The target was an HTH cro/C1-type domain-containing protein.

Target sequence: MDWQKLLKEIYASGLTQKEMAKKLGVSQPWVNAVLQGRRGKKVSFDIGMAIKSLHETVKVKKIKQITYE

Starting nanobody, numbered sequentially along the chain: QVQLQESGGGLVQAGGSLRLSCKASGITFSIYLTTWYRQAPGKERELVALITPDGRTFTVDSVKGRFTISRDNVQNTVYLEMNNLKPEDTAVYYCNAQLIGTFEEYWGQGTQVTVSS

None of these binders was made or assayed, and all structures and binding effects are computed predictions.

The first step made L33→H in CDR1 of the starting design, and the binding prediction was a large loss. L33 had packed against target helix residues K8 and A12, whereas the histidine variant could not be placed reliably on the target. A polar ring may be a poor match for the nonpolar surface of an alanine and a lysine stem. The starting design remained the parent, the best design so far.

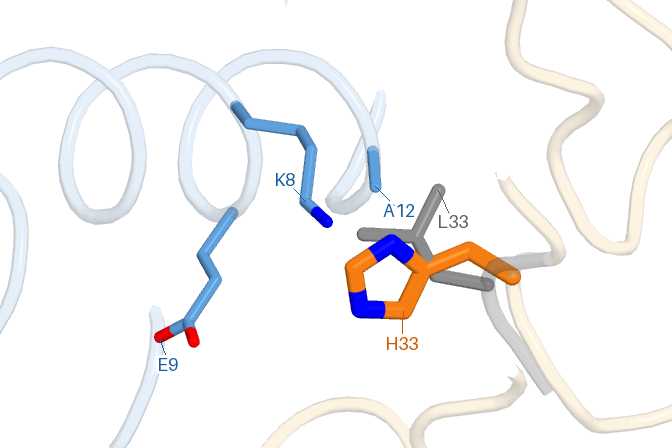
L33→H beside target K8, E9 and A12, with the old side chain gray, the new one orange and target residues blue. Dashes in these pictures mark polar contacts in a single prediction; the text follows the consensus of the predictions, so the two can differ.

The binder carrying T57→Y in CDR2 roughly matched the parent in predicted binding. T57 had only grazed target Y11, and Y57 hydrogen-bonded to it through the binder's backbone. Such a bond needs no particular side chain, so the ring apparently added little. The parent was kept.

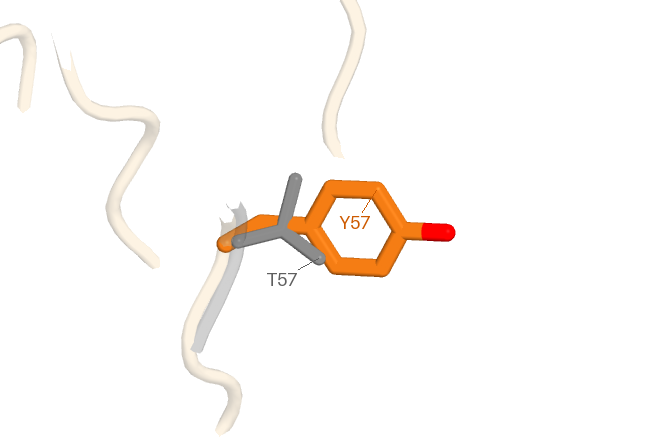
T57→Y, with no target residue near enough to be drawn.

With I31→D in CDR1 and Q98→W and E105→D in CDR3, the binder was predicted to fall far short of the parent. I31 had no steady contact, but Q98 had hydrogen-bonded to target K8 and E9, and E105 had formed a salt bridge with target K5. The variant had no dependable pose. Tryptophan may have crowded this polar site, or the shorter aspartate may have missed K5, but the effects were inseparable. All three were discarded.

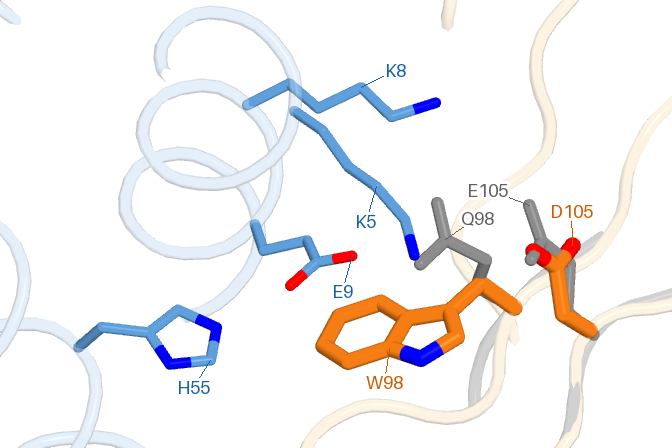
Q98→W and E105→D near target K5, K8, E9 and H55.

For the binder carrying P53→N, R56→S and F58→W in CDR2, modelled association was strongly disfavored. P53 had only brushed target A12. R56, however, had hydrogen-bonded to the backbone of target Y11 and L15 while lying against Y11 and G14, and F58 had packed on target L35 and Q36. No trustworthy complex emerged. Serine's short reach and tryptophan's bulk were both plausible causes, and the parent stood.

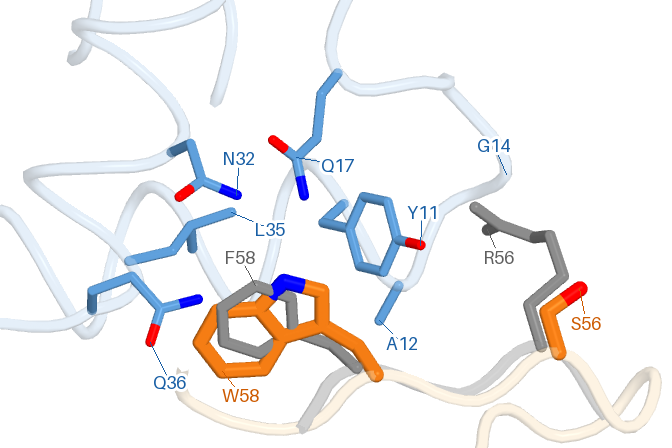
F58→W and R56→S near target Y11, G14, L35 and Q36.

Our calculations indicated that L33→F, R56→S and T57→S together greatly disfavored complex formation. The variant's position on the target was uncertain. T57 had contributed little contact, so the likelier causes were a rigid ring where L33 had met target K8 and A12, and the removal of the arginine that bound the target's backbone. Neither was isolated, and the set was dropped.

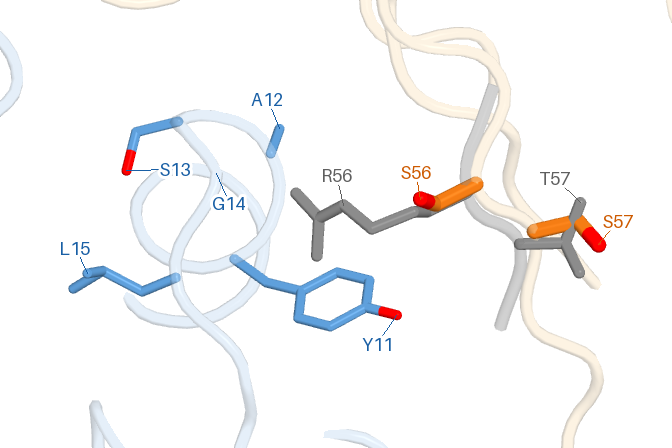
R56→S and T57→S overlaid on the parent's pose, near target Y11, G14 and L15.

The predicted effect of P53→M and R56→W in CDR2, with G101→M in CDR3, was to weaken binding sharply. M53, like the proline, only skimmed target A12. M101 packed on target E9, H55, V58 and K59, where glycine had made little contact, and binder Q98 gained packing on E9. However, W56 lacked the arginine's hydrogen bonds and hardly reached target Y11. Binder L50 and T52 also lost Y11, and Q98 lost its bond to target K8. These losses apparently outweighed the new packing, and the parent was retained.

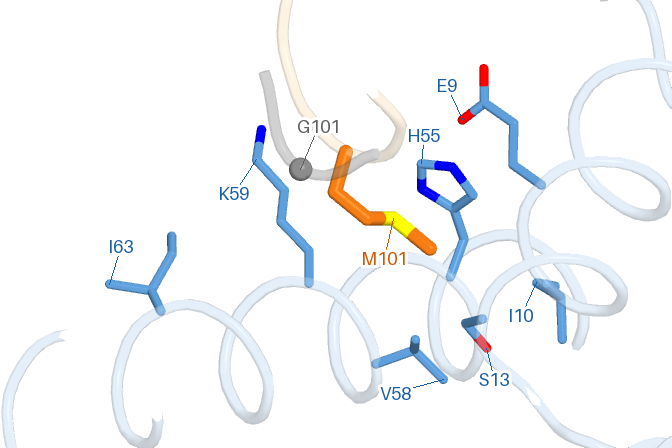
G101→M near target E9, H55, V58 and K59.

The binding prediction for F103→R in CDR3 was a gain. Neither the phenylalanine nor the arginine held a steady contact with the target, so the contacts did not explain the result. This variant became the parent.

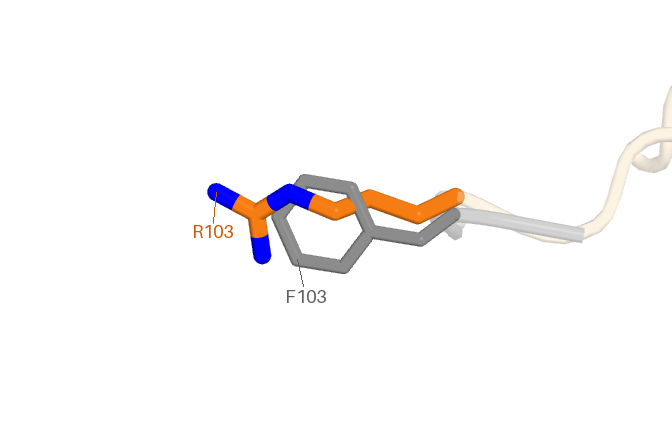
F103→R, with no target residue within drawing range.

The binder carrying L50→I and F58→I in CDR2 and I100→R in CDR3 underperformed the new parent by a wide margin in the calculations. All three original residues had provided packing: L50 on target K8 and Y11, F58 on L35 and Q36, and I100 on E9 and A12. No reliable binding mode was found. Reshaping two nonpolar side chains and charging a third may have disrupted the fit, and none was kept.

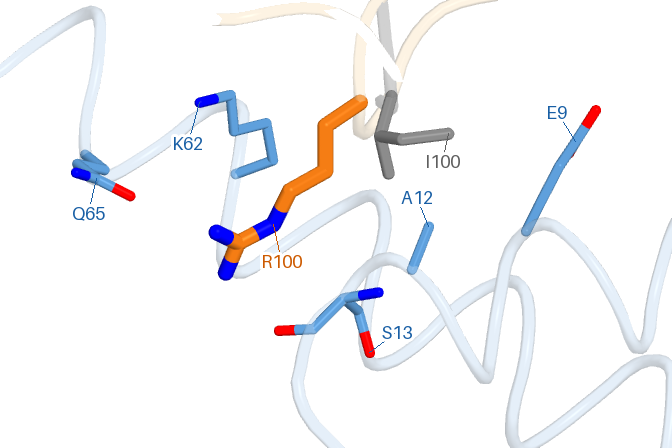
I100→R overlaid on the parent's pose, near target E9, A12, S13 and K62.

With R56→P alone, the binder was predicted to perform far worse than the parent and had no well-defined pose. Proline cannot donate the hydrogen bonds that arginine had made to the backbone of target Y11 and L15, and it may also have distorted CDR2. Together with the serine and tryptophan variants, this suggested a need for a long, flexible donor. R56 was retained.

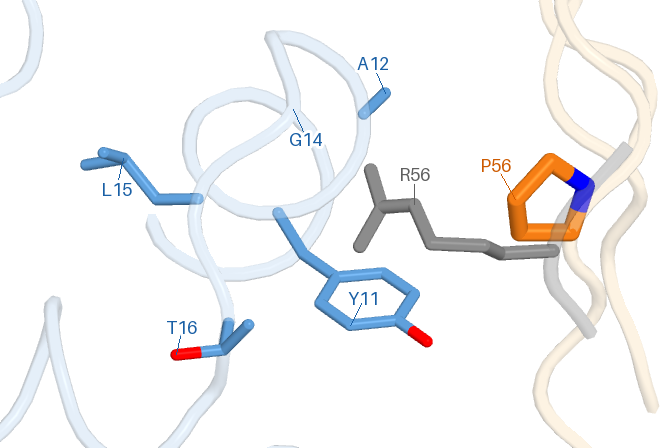
R56→P near target Y11, G14 and L15.

For the binder carrying I31→R in CDR1 and N96→Q and G101→E in CDR3, predicted association was favored over the parent. R31 lightly touched target I66, where isoleucine had no steady contact. Q96, one methylene longer than asparagine, turned a marginal contact with target K8 into a hydrogen bond. E101 packed on target K62, I63 and I66, a helical surface that glycine had at most grazed, and binder L33 added packing on target E9. Longer reach plausibly helped, although no substitution could be credited individually. All three were carried forward.

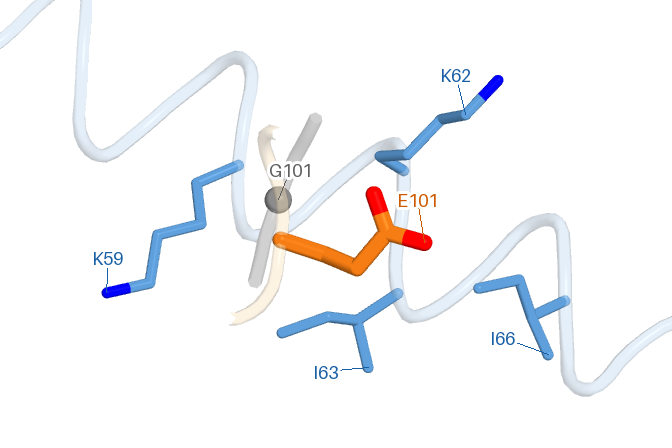
G101→E near target K59, K62, I63 and I66.

Our calculations indicated that L33→R, P53→T and R103→S strongly disfavored complex formation, and they yielded no credible pose. P53 and R103 had made only glancing contact with target A12 and H55, respectively, whereas L33 had packed on K8, E9 and A12. A positive charge beside target K8 was one possible cause, but the step also removed the previously beneficial R103. The parent was unchanged.

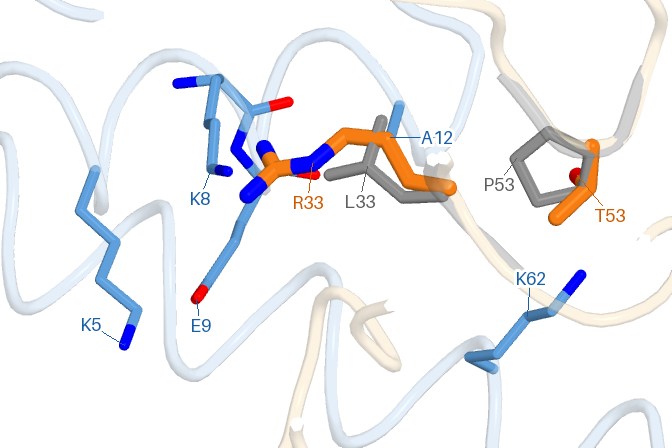
L33→R and P53→T overlaid on the parent's pose, near target K8, E9 and A12.

What L33→Y did to predicted binding was weaken it greatly. Tyrosine kept the packing on target K8, E9 and A12 and added a hydrogen bond to E9. Nearby, however, binder Q98 lost its bond to K8 and its packing on E9, and framework L47 shifted from target Q4 to K8. The larger ring seemed to disturb its neighbors. Every replacement tried at position 33 was consistent with a site suited to a compact aliphatic residue, and leucine stayed.

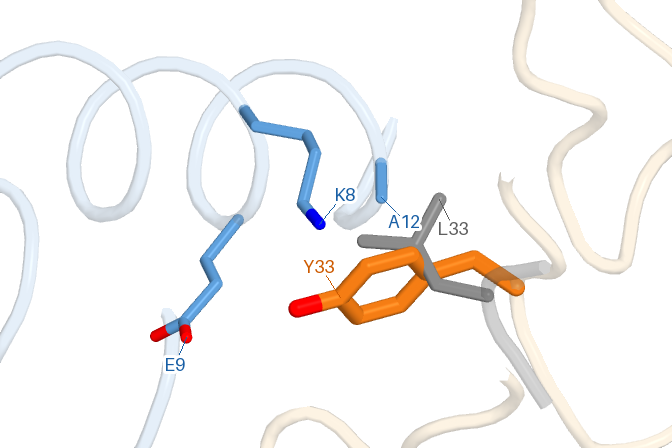
L33→Y beside target K8, E9 and A12.

The computed outcome for Q98→E in CDR3 was a gain in binding. Glutamine had hydrogen-bonded to target K8 and E9. Glutamate, similar in size but negatively charged, formed salt bridges with target K5 and K8 and still packed on E9, while binder R103 gained packing on target H55. Attraction to the lysines evidently outweighed the like charge of E9. This variant became the parent.

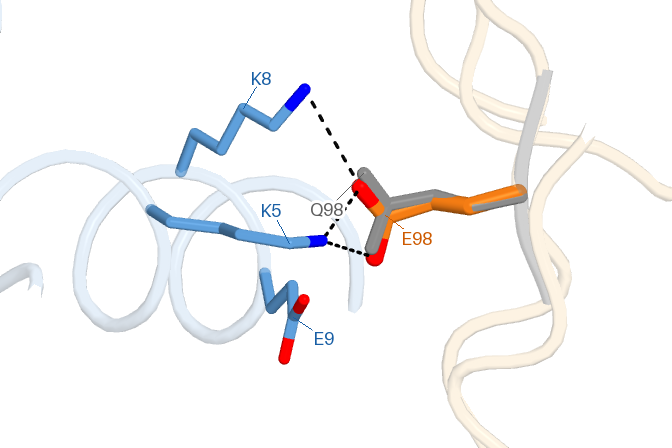
Q98→E beside target K5, K8 and E9.

The binder carrying T35→F in CDR1, P53→R in CDR2 and E101→F in CDR3 was predicted to underperform the parent severely. F35 replaced the threonine's hydrogen bond to target K8 with packing, and R53 placed a positive charge near target K62. F101 packed on target E9, H55, V58, K59 and K62 but gave up I63 and I66. Binder L33 lost target K8 and E9, and L47 lost Q4. Charge repulsion and disturbance around K8 may both have contributed, and the set was rejected.

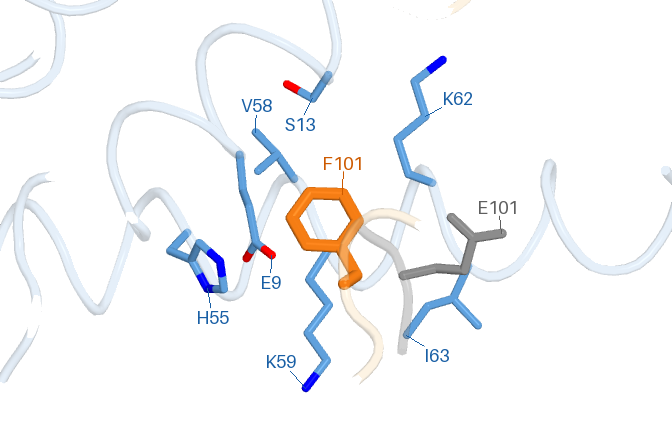
E101→F near target E9, H55, V58, K59 and K62.

With F58→Y, I100→A and R103→Q in place, modelled binding fell far below that of the parent. Y58 stayed on target L35 and hydrogen-bonded to N32 and Q36, but no longer packed on Q36, and framework D61 lost a hydrogen bond to that residue. A100 kept target E9 but lacked the isoleucine's contact with A12 and S13. R103, despite lying near target K5, had by now formed a salt bridge with E9 and packed on E9 and H55; Q103 held no steady contact. The new hydrogen bonds apparently did not compensate, and the parent was kept.

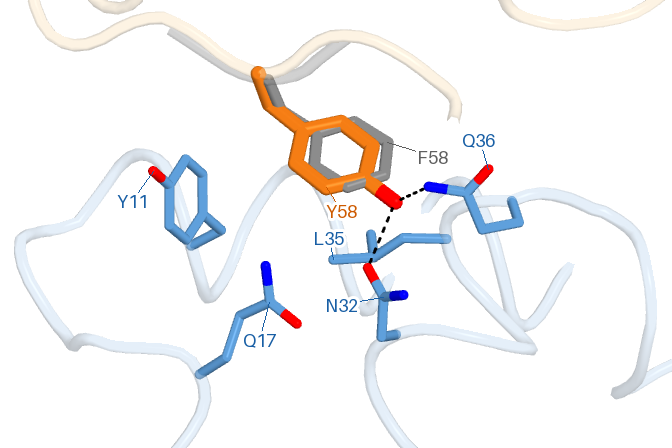
F58→Y near target N32, L35 and Q36.

For the binder carrying L50→R, predicted association was heavily disfavored, with no convincing placement on the target. L50 had packed against target K8 and Y11. Arginine probably brought both excess length and a like charge to that lysine, and the substitution was discarded.

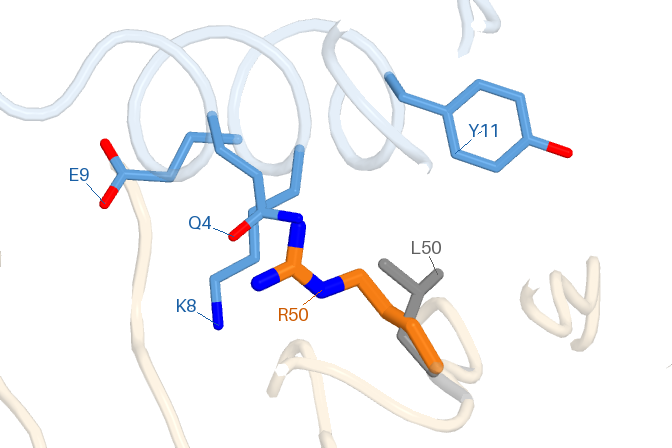
L50→R overlaid on the parent's pose, near target Q4, K8 and Y11.

Our calculations indicated that F58→K greatly disfavored complex formation. The phenyl ring had rested on target L35 and Q36, and the lysine variant adopted no reliable pose. A flexible, charged chain was presumably a poor substitute for that flat nonpolar surface. F58 was retained.

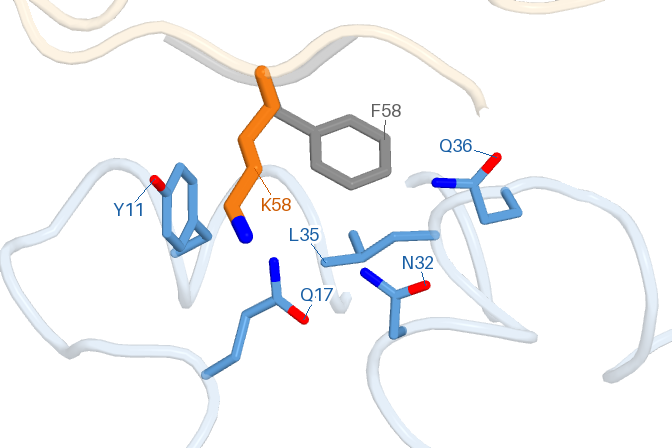
F58→K near target Y11, L35 and Q36.

The best design overall carried I31→R, N96→Q, Q98→E, G101→E and F103→R. It was predicted to bind far better than the starting nanobody, with a confidently modelled interface.

Final sequence: QVQLQESGGGLVQAGGSLRLSCKASGITFSRYLTTWYRQAPGKERELVALITPDGRTFTVDSVKGRFTISRDNVQNTVYLEMNNLKPEDTAVYYCQAELIETREEYWGQGTQVTVSS

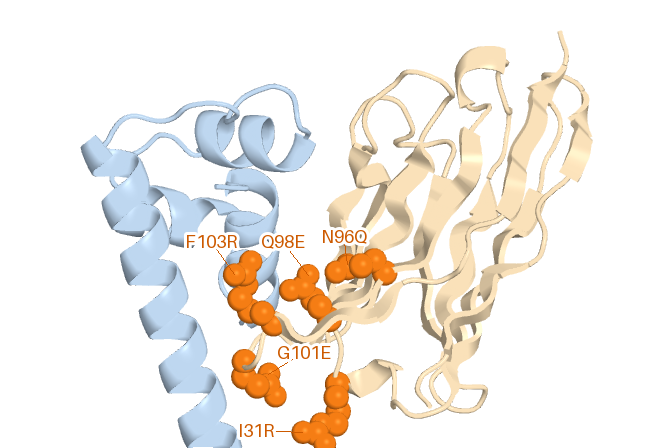
The final complex, with the target pale blue, the binder pale orange and the side chains that differ from the start as orange spheres.

The predictions favored a binder that surrounded target K5 and K8 with acidic and polar side chains. Binder T35, Y37 and Q96 hydrogen-bonded to K8, E98 paired with both lysines, and E105 paired with K5. Aliphatic L33, L50 and I100 covered the same helix between K8 and S13, assisted by T52. The long donor R56 held the backbone of target Y11 and L15, and the phenyl ring of F58 covered L35 and Q36.

At the periphery, binder E101 lay on target K62, I63 and I66, and R103 paired with target E9. Framework residues, never varied, also took part: E44 paired with target K41, L47 packed on Q4, V60 and D61 engaged Q36, and D61 paired with R38.

The predictions argued against rings at binder position 33, positive charge at positions 50 and 58, and replacement of R56. Bulky residues at positions 35 and 98 and a smaller one at 100 also fared poorly, though only in combinations. Added contacts were not favored when they came at the expense of existing ones around target K8, Y11 and Q36.